Student: The most distinctive feature of this site is where the target's chain stops: it ends in a proline, next to a cysteine. The target is a Sigma-70 family RNA polymerase sigma factor, perhaps one domain of it, and the binder is a 92-residue, three-helix miniprotein. These are the starting sequences.
Target: MGNKRMNISDFTKSEIEVLESECNFTPDENELFLLRAQNFTLEQSAERMNISSKTAYRINIKIKNKIRKVIFKSCP
Starting binder: SEEERERKIERRIRVFRRIIRILRRLIRLLRRMGAPGSEKTIEMYERIVERFEKKIEERELISERQFTRLLILYKLVQWDLNELEEEIAAAQ

Backbone model:
Amino acid sequence: MGNKRMNISDFTKSEIEVLESECNFTPDENELFLLRAQNFTLEQSAERMNISSKTAYRINIKIKNKIRKVIFKSCP
Amino acid sequence: SEEERERKIERRIRVFRRIIRILRRLIRLLRRMGAPGSEKTIEMYERIVERFEKKIEERELISERQFTRLLILYKLVQWDLNELEEEIAAAQ
Repeated sequence: MGNKRMNISDFTKSEIEVLESECNFTPDENELFLLRAQNFTLEQSAERMNISSKTAYRINIKIKNKIRKVIFKSCP
Repeated sequence: SEEERERKIERRIRVFRRIIRILRRLIRLLRRMGAPGSEKTIEMYERIVERFEKKIEERELISERQFTRLLILYKLVQWDLNELEEEIAAAQ
């Protein structure tokens, strides 16, 4: 698997600001979201936050669910 | 100008089509996996596909705010697809 894949780091600054203002992230969720937006992998983010991989995975799911809820409600 | 309006409509239609392609792939993968609880997610994706197909047909010029939301959705569904494909690969 040598392919580079698109991830959350492709969000622009204005898109990040929209999501931060509307998704009501908890402090842990916001910290993980911003790390992922800076191209940190989930594992790198977990290490930086001093949390387990499983905890990071669960926070990542919560982040995506909050983004879906906001965007599905407001998309065209 | 009318030319600018038409260019914006066509750009937005291209994004709608890209999102639809990704959603259809997500639906196919979720159905193949048969994971408990995925039915609501599939139904949500199917409703979005139907709505976006109508938007394409109507050639509505959505606002800049709506277009920003569309671009966020595009990136979100790509993110969902990438992670789902990684899960499937890891399970093999």
What does the binder place around that proline, and how far can we trust the picture?

Tutor: In the starting model, binder residues Phe16, Arg51, Lys55, Ile62 and Leu70 all touch the target's Pro76. Binder helix 3 covers much of the rest, including the target's Glu15, Glu22 and Ile71. Every verdict on binding here comes from a computed judgement of the interface, and the structures are computed too; nothing was measured.

Student: Arg69 sits in binder helix 3, facing the target's Glu22 and Ser74. Is the substitution arginine 69 to asparagine deleterious to binding of the target?

Tutor: Yes, strongly deleterious by prediction, so the template stays as it was. Arg69 forms a salt bridge with the target's Glu22 and hydrogen-bonds to Ser74. Asn69 still reaches Ser74, now at its backbone, but loses Glu22. A likely reason is that asparagine has no charge to offer that acid.

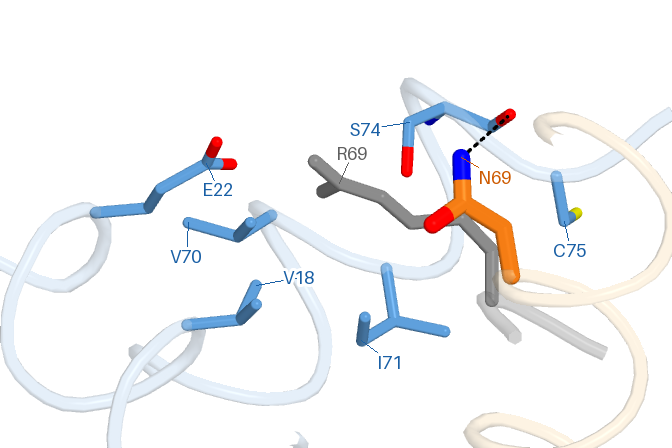
Arginine 69 to asparagine, old side chain in gray and new one in orange, with target residues including Glu22, Ser74 and Cys75 in blue. Each close-up shows one of several predicted models, with close polar atoms joined by dashes; some don't hold up in repeat predictions, and the text doesn't count them.

Student: Further along helix 3, Leu76 lies on the target's Ile67 and Arg68. Is leucine 76 to aspartate likely to strengthen binding?

Tutor: No, it is predicted to weaken it greatly, and the template is kept. Asp76 gains a salt bridge with the target's Arg68 but gives up the packing on Ile67. Probably a charged side chain suits this greasy spot poorly, and the new ion pair doesn't make up for it.

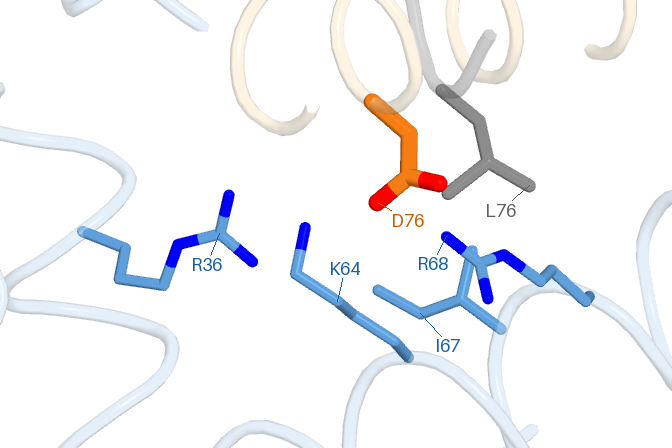
Leucine 76 to aspartate, with the target's Arg36, Lys64, Ile67 and Arg68.

Student: Arg7 is in helix 1, away from the target. Comment on whether arginine 7 to glutamate favours or disfavours binding.

Tutor: It does neither, according to the prediction, and the template doesn't change. Neither side chain has a lasting contact with the target, which fits the flat result even though the charge is reversed.

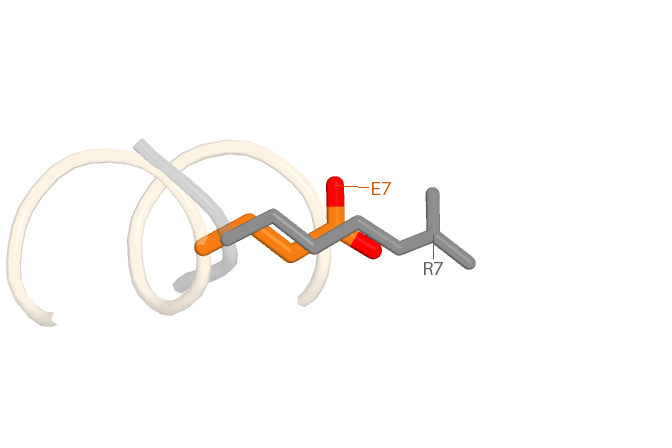
Arginine 7 to glutamate, with no target residue close enough to be drawn.

Student: Met44, in helix 2, rests against the target's Phe72. Is methionine 44 to leucine deleterious?

Tutor: No, it is predicted to be neutral, so the template stands. Leu44 keeps the packing on Phe72. Both side chains are nonpolar and similar in size, which probably makes them interchangeable here.

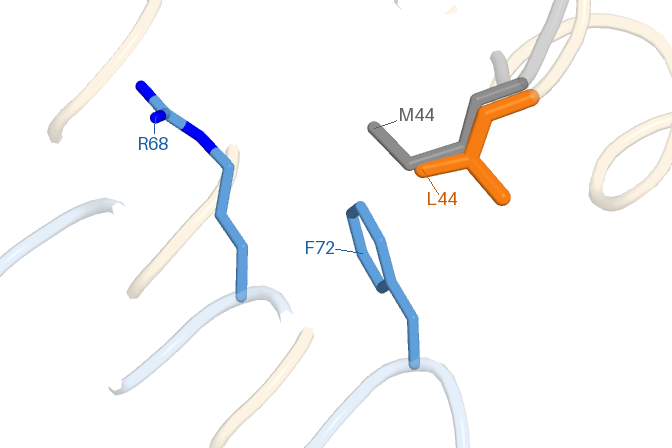
Methionine 44 to leucine, with the target's Arg68 and Phe72.

Student: Ala91 is near the end of helix 3, clear of the target. Is alanine 91 to methionine likely to strengthen binding?

Tutor: No, the expected effect is neutral, and the template is retained. Met91 is larger but finds nothing on the target to touch. Gln78 and Asn82 lose contacts with the target's Met6 in this model, without a visible cost.

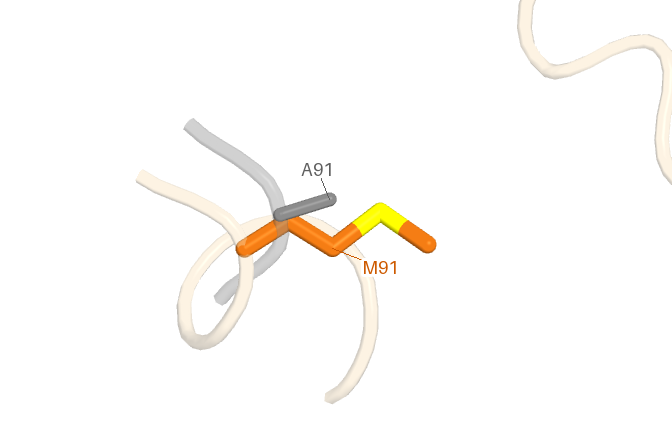
Alanine 91 to methionine, with no target residue close enough to be drawn.

Student: The next variant has two substitutions: isoleucine 48 to alanine in helix 2, beside the target's Phe72, and lysine 75 to phenylalanine in helix 3, beside Asp10 and Glu15. Do they favour or disfavour binding?

Tutor: Together they disfavour it strongly, by prediction, and the template is unchanged. Ala48 is left with only a marginal contact to Phe72. Lys75 had a salt bridge with the target's Glu15 and a hydrogen bond to Asp10's backbone; Phe75 has neither, and packs on Met6 and Phe11. Losing the positive charge may matter, but the pair can't be separated.

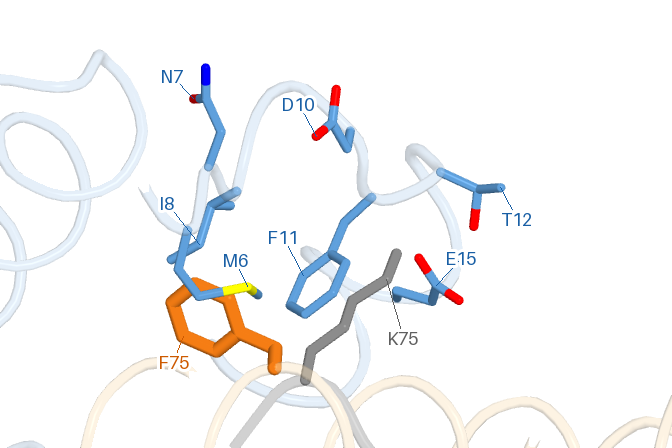
Lysine 75 to phenylalanine, with target residues including Met6, Asp10, Phe11 and Glu15.

Student: Another pair, both in helix 3: arginine 65 to glutamine, at a position without a steady contact, and leucine 71 to phenylalanine, at the fringe of the target's Glu15. Is this deleterious?

Tutor: Yes, it is predicted to be deleterious, so the template remains. The contacts don't explain why: position 65 still has none, and position 71 still only grazes Glu15. Nor can the loss be assigned to one of the two.

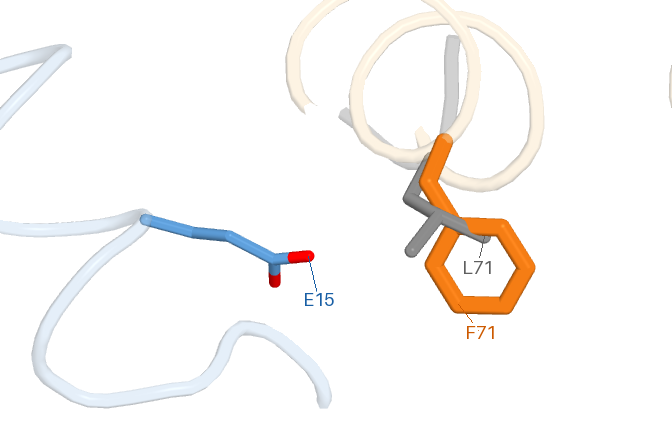
Leucine 71 to phenylalanine, with the target's Glu15.

Student: Lys55, in helix 2, lies against the target's Pro76. Is lysine 55 to leucine likely to strengthen binding?

Tutor: No, it is probably neutral in the model's view, and the template carries on. Leu55 loses the contact with Pro76, while Gln66 picks one up. That exchange may be why little changes.

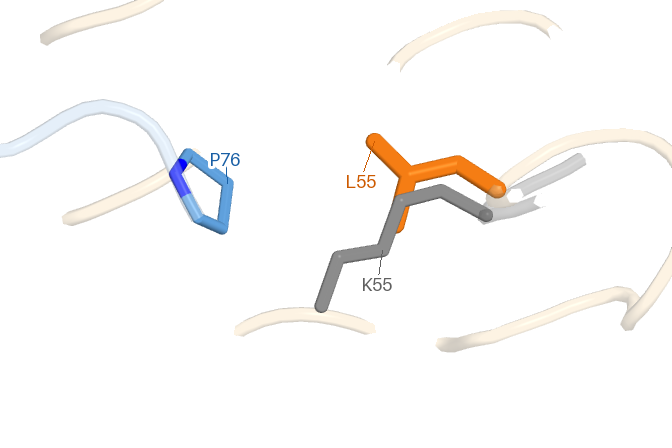
Lysine 55 to leucine, with the target's Pro76.

Student: Arg51, one turn earlier in helix 2, packs on Pro76 and hydrogen-bonds to its backbone. Does arginine 51 to alanine favour or disfavour binding?

Tutor: It disfavours binding, by a plain margin in the prediction, and the template is kept. Ala51 touches nothing on the target, and Leu70 loses its own contact with Pro76. Alanine is probably too short, and has no polar group to replace the hydrogen bond.

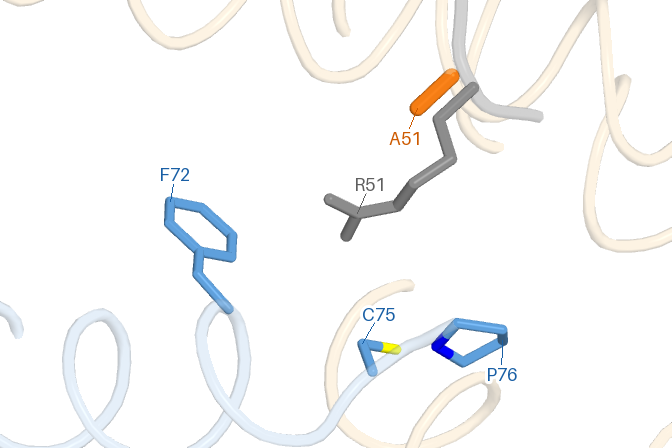
Arginine 51 to alanine, with the target's Phe72, Cys75 and Pro76.

Student: Next to it, Phe52 only skims the target's Cys75 and Pro76. Is phenylalanine 52 to tryptophan deleterious?

Tutor: No, it is neutral as predicted, and the template doesn't move. Trp52 gains a hydrogen bond to Pro76's backbone, but Gln78 and Asn82 lose their contacts with the target's Met6. Gain and loss may offset each other.

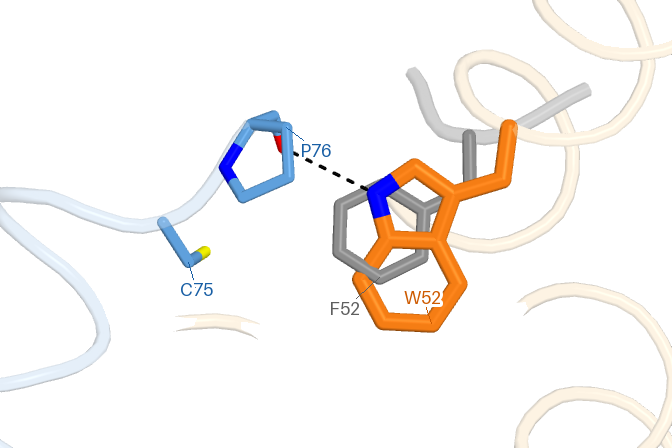
Phenylalanine 52 to tryptophan, with the target's Cys75 and Pro76.

Student: Now arginine 51 to alanine again, joined by isoleucine 62 to methionine in the loop before helix 3, where Ile62 packs on Pro76. Is the pair likely to strengthen binding?

Tutor: No, it probably weakens it, and the template stays. Both positions lose their contact with Pro76. Arg65 gains a salt bridge with the target's Glu22, which isn't enough to rescue the variant. Since alanine 51 is already predicted to hurt alone, the part played by Met62 is unclear.

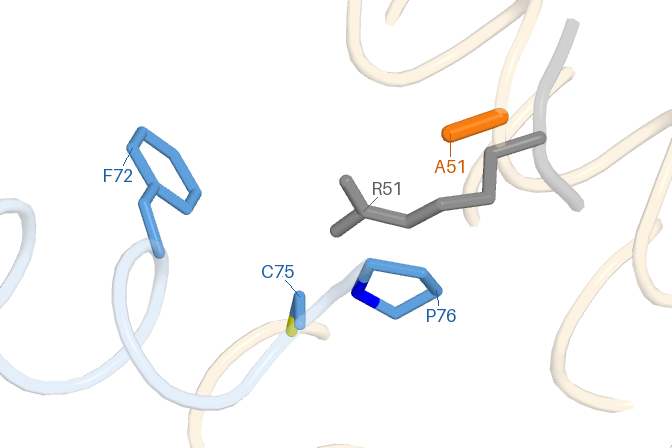
Arginine 51 to alanine in the paired variant, with the target's Phe72, Cys75 and Pro76.

Student: Back to position 52, with phenylalanine 52 to lysine. Does it favour or disfavour binding?

Tutor: It favours binding, plainly, in the prediction, and this variant becomes the template. Lys52 hydrogen-bonds to Pro76's backbone, while Arg51 lets go of Pro76. Trp52 made the same kind of bond without a gain, so the bond alone is not the answer; lysine's positive charge may contribute.

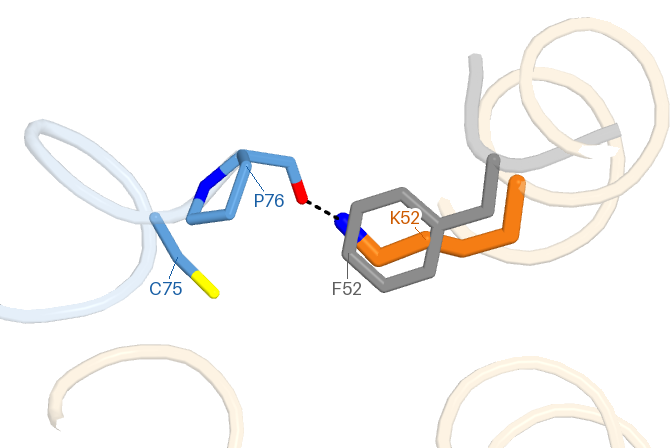
Phenylalanine 52 to lysine, with the target's Cys75 and Pro76.

Student: On the Lys52 template, take two helix 3 substitutions: leucine 71 to methionine and lysine 75 to serine. Are they deleterious?

Tutor: Yes, deleterious as predicted, so the Lys52 template stands. Met71 still only grazes Glu15. Ser75 keeps a hydrogen bond to Glu15 and packing on Phe11, but loses the salt bridge and the hold on Asp10. Serine's small, uncharged side chain is a plausible cause, though the two substitutions came together.

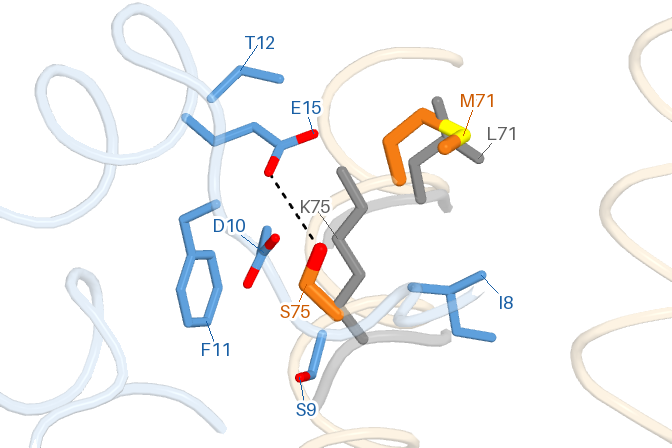
Leucine 71 to methionine and lysine 75 to serine, with target residues including Asp10, Phe11 and Glu15.

Student: Another helix 3 pair: leucine 73 to phenylalanine, against the target's Ile71, Phe72 and Cys75, and lysine 75 to arginine. Is it likely to strengthen binding?

Tutor: No, it is probably neutral, on the computed evidence, and the template is unchanged. Phe73 keeps Ile71 and Phe72 but loses Cys75. Arg75 keeps the salt bridge with Glu15 and the bond to Asp10's backbone, as expected when one positive side chain replaces another. The binder also shifts on the target, so other contacts change too.

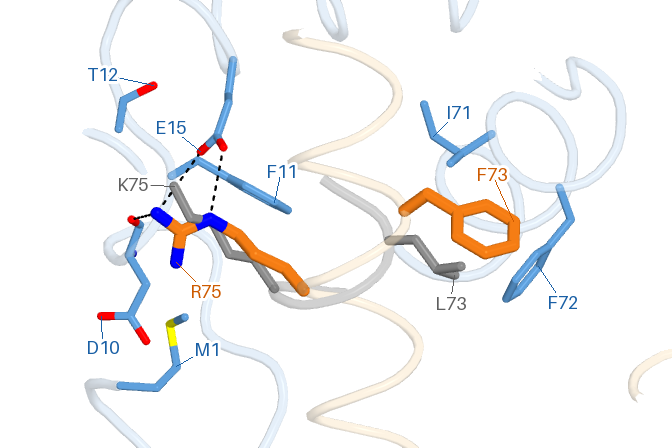
Leucine 73 to phenylalanine and lysine 75 to arginine, with target residues including Asp10, Glu15, Ile71 and Phe72.

Student: Asp80, in helix 3, forms salt bridges with the target's Lys64 and Arg68. Does aspartate 80 to alanine favour or disfavour binding?

Tutor: It favours binding, plainly, by prediction, and becomes the new template, with Lys52 retained. Ala80 touches nothing, so the lost salt bridges can't explain the gain. The binder settles differently: Tyr45 now meets the target's Phe72, Arg65 bonds to Ser21 and Thr68 packs on Ser14, while Ile62 and Leu70 lose contacts. The new placement may be what helps, but that remains uncertain.

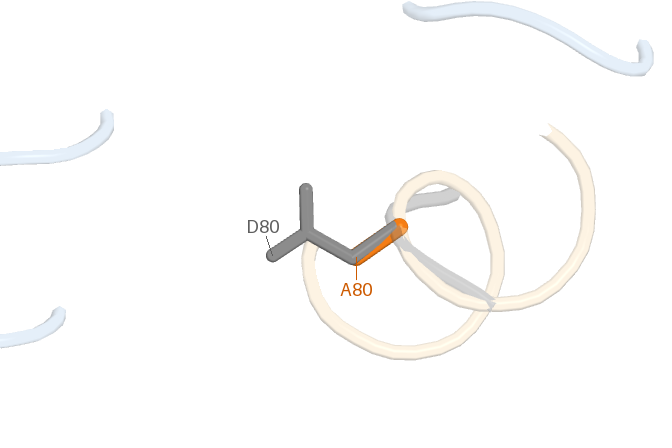
Aspartate 80 to alanine, the old binder laid onto the new pose, with no target residue close enough to be drawn.

Student: One turn on, Asn82 packs on the target's Lys4. Is asparagine 82 to alanine deleterious?

Tutor: No, the model calls it neutral, and the template is kept. Ala82 still packs on Lys4, so the asparagine's polar group probably adds little here.

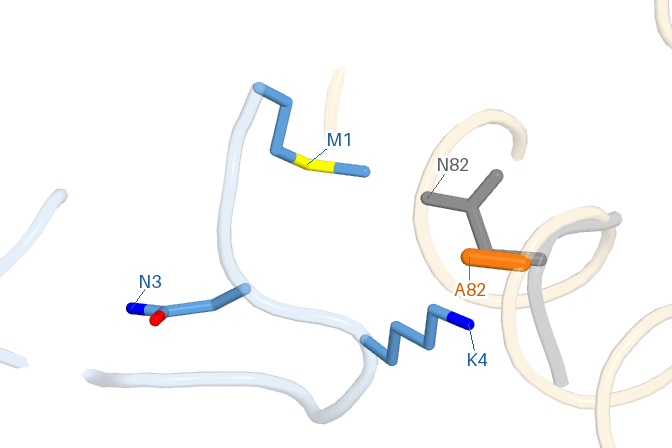
Asparagine 82 to alanine, with the target's Met1, Asn3 and Lys4.

Student: Consider isoleucine 48 to glutamine, beside the target's Phe72, together with leucine 73 to phenylalanine, against Ile71, Phe72 and Cys75. Is the pair likely to strengthen binding?

Tutor: Yes, likely, by a plain margin in the prediction, and it becomes the template. Gln48 trades packing on Phe72 for a hydrogen bond to its backbone, and Phe73 keeps all three of its neighbours. Arg51 and Ile62 also pack on Pro76 again. Polar reach at 48 and aromatic bulk at 73 may both help, but the pair doesn't show which matters.

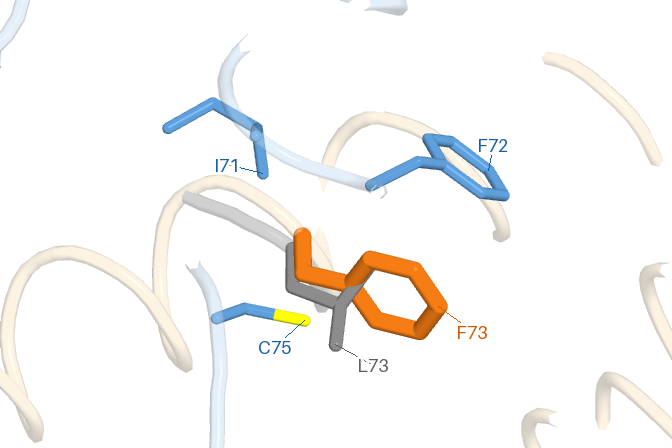
Leucine 73 to phenylalanine, with the target's Ile71, Phe72 and Cys75.

Student: Which design ranks best overall, and what does this target want from a binder?

Tutor: The best is this last template, carrying Gln48, Lys52, Phe73 and Ala80, and it is predicted to be far better than the start.
Best design: SEEERERKIERRIRVFRRIIRILRRLIRLLRRMGAPGSEKTIEMYERQVERKEKKIEERELISERQFTRLLIFYKLVQWALNELEEEIAAAQ

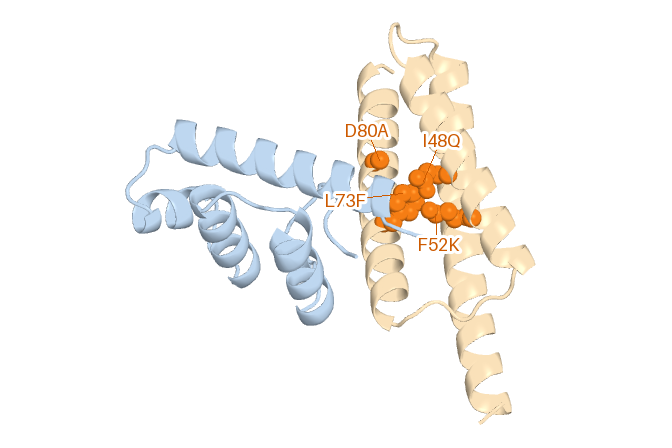
The whole final complex, target pale blue and binder pale orange, with the side chains that differ from the start as orange spheres.

Tutor: The predictions favor three things. Around the target's chain end, they favor polar or positive side chains that can reach the backbone: lysine at 52 over phenylalanine or tryptophan, and arginine rather than alanine at 51, at least on the starting template. Lysine 55 looks replaceable.

Facing the target's acids, they favor arginine at 69, opposite Glu22, over asparagine. A positive side chain at 75, opposite Glu15, also looks preferable: arginine was tolerated, while phenylalanine and serine appeared in weaker variants, always with a second substitution.

Against the target's greasy surface, they favor leucine at 76 and warn against aspartate there. Leucine or methionine serves at 44, and leucine or phenylalanine at 73. Glutamine at 48 is promising, but tested only alongside Phe73.

What to avoid, then, is burying a charge at 76 or trimming away the arginines at 51 and 69. Nor should every salt bridge be treated as precious: removing Asp80 is predicted to help, for reasons the contacts leave open.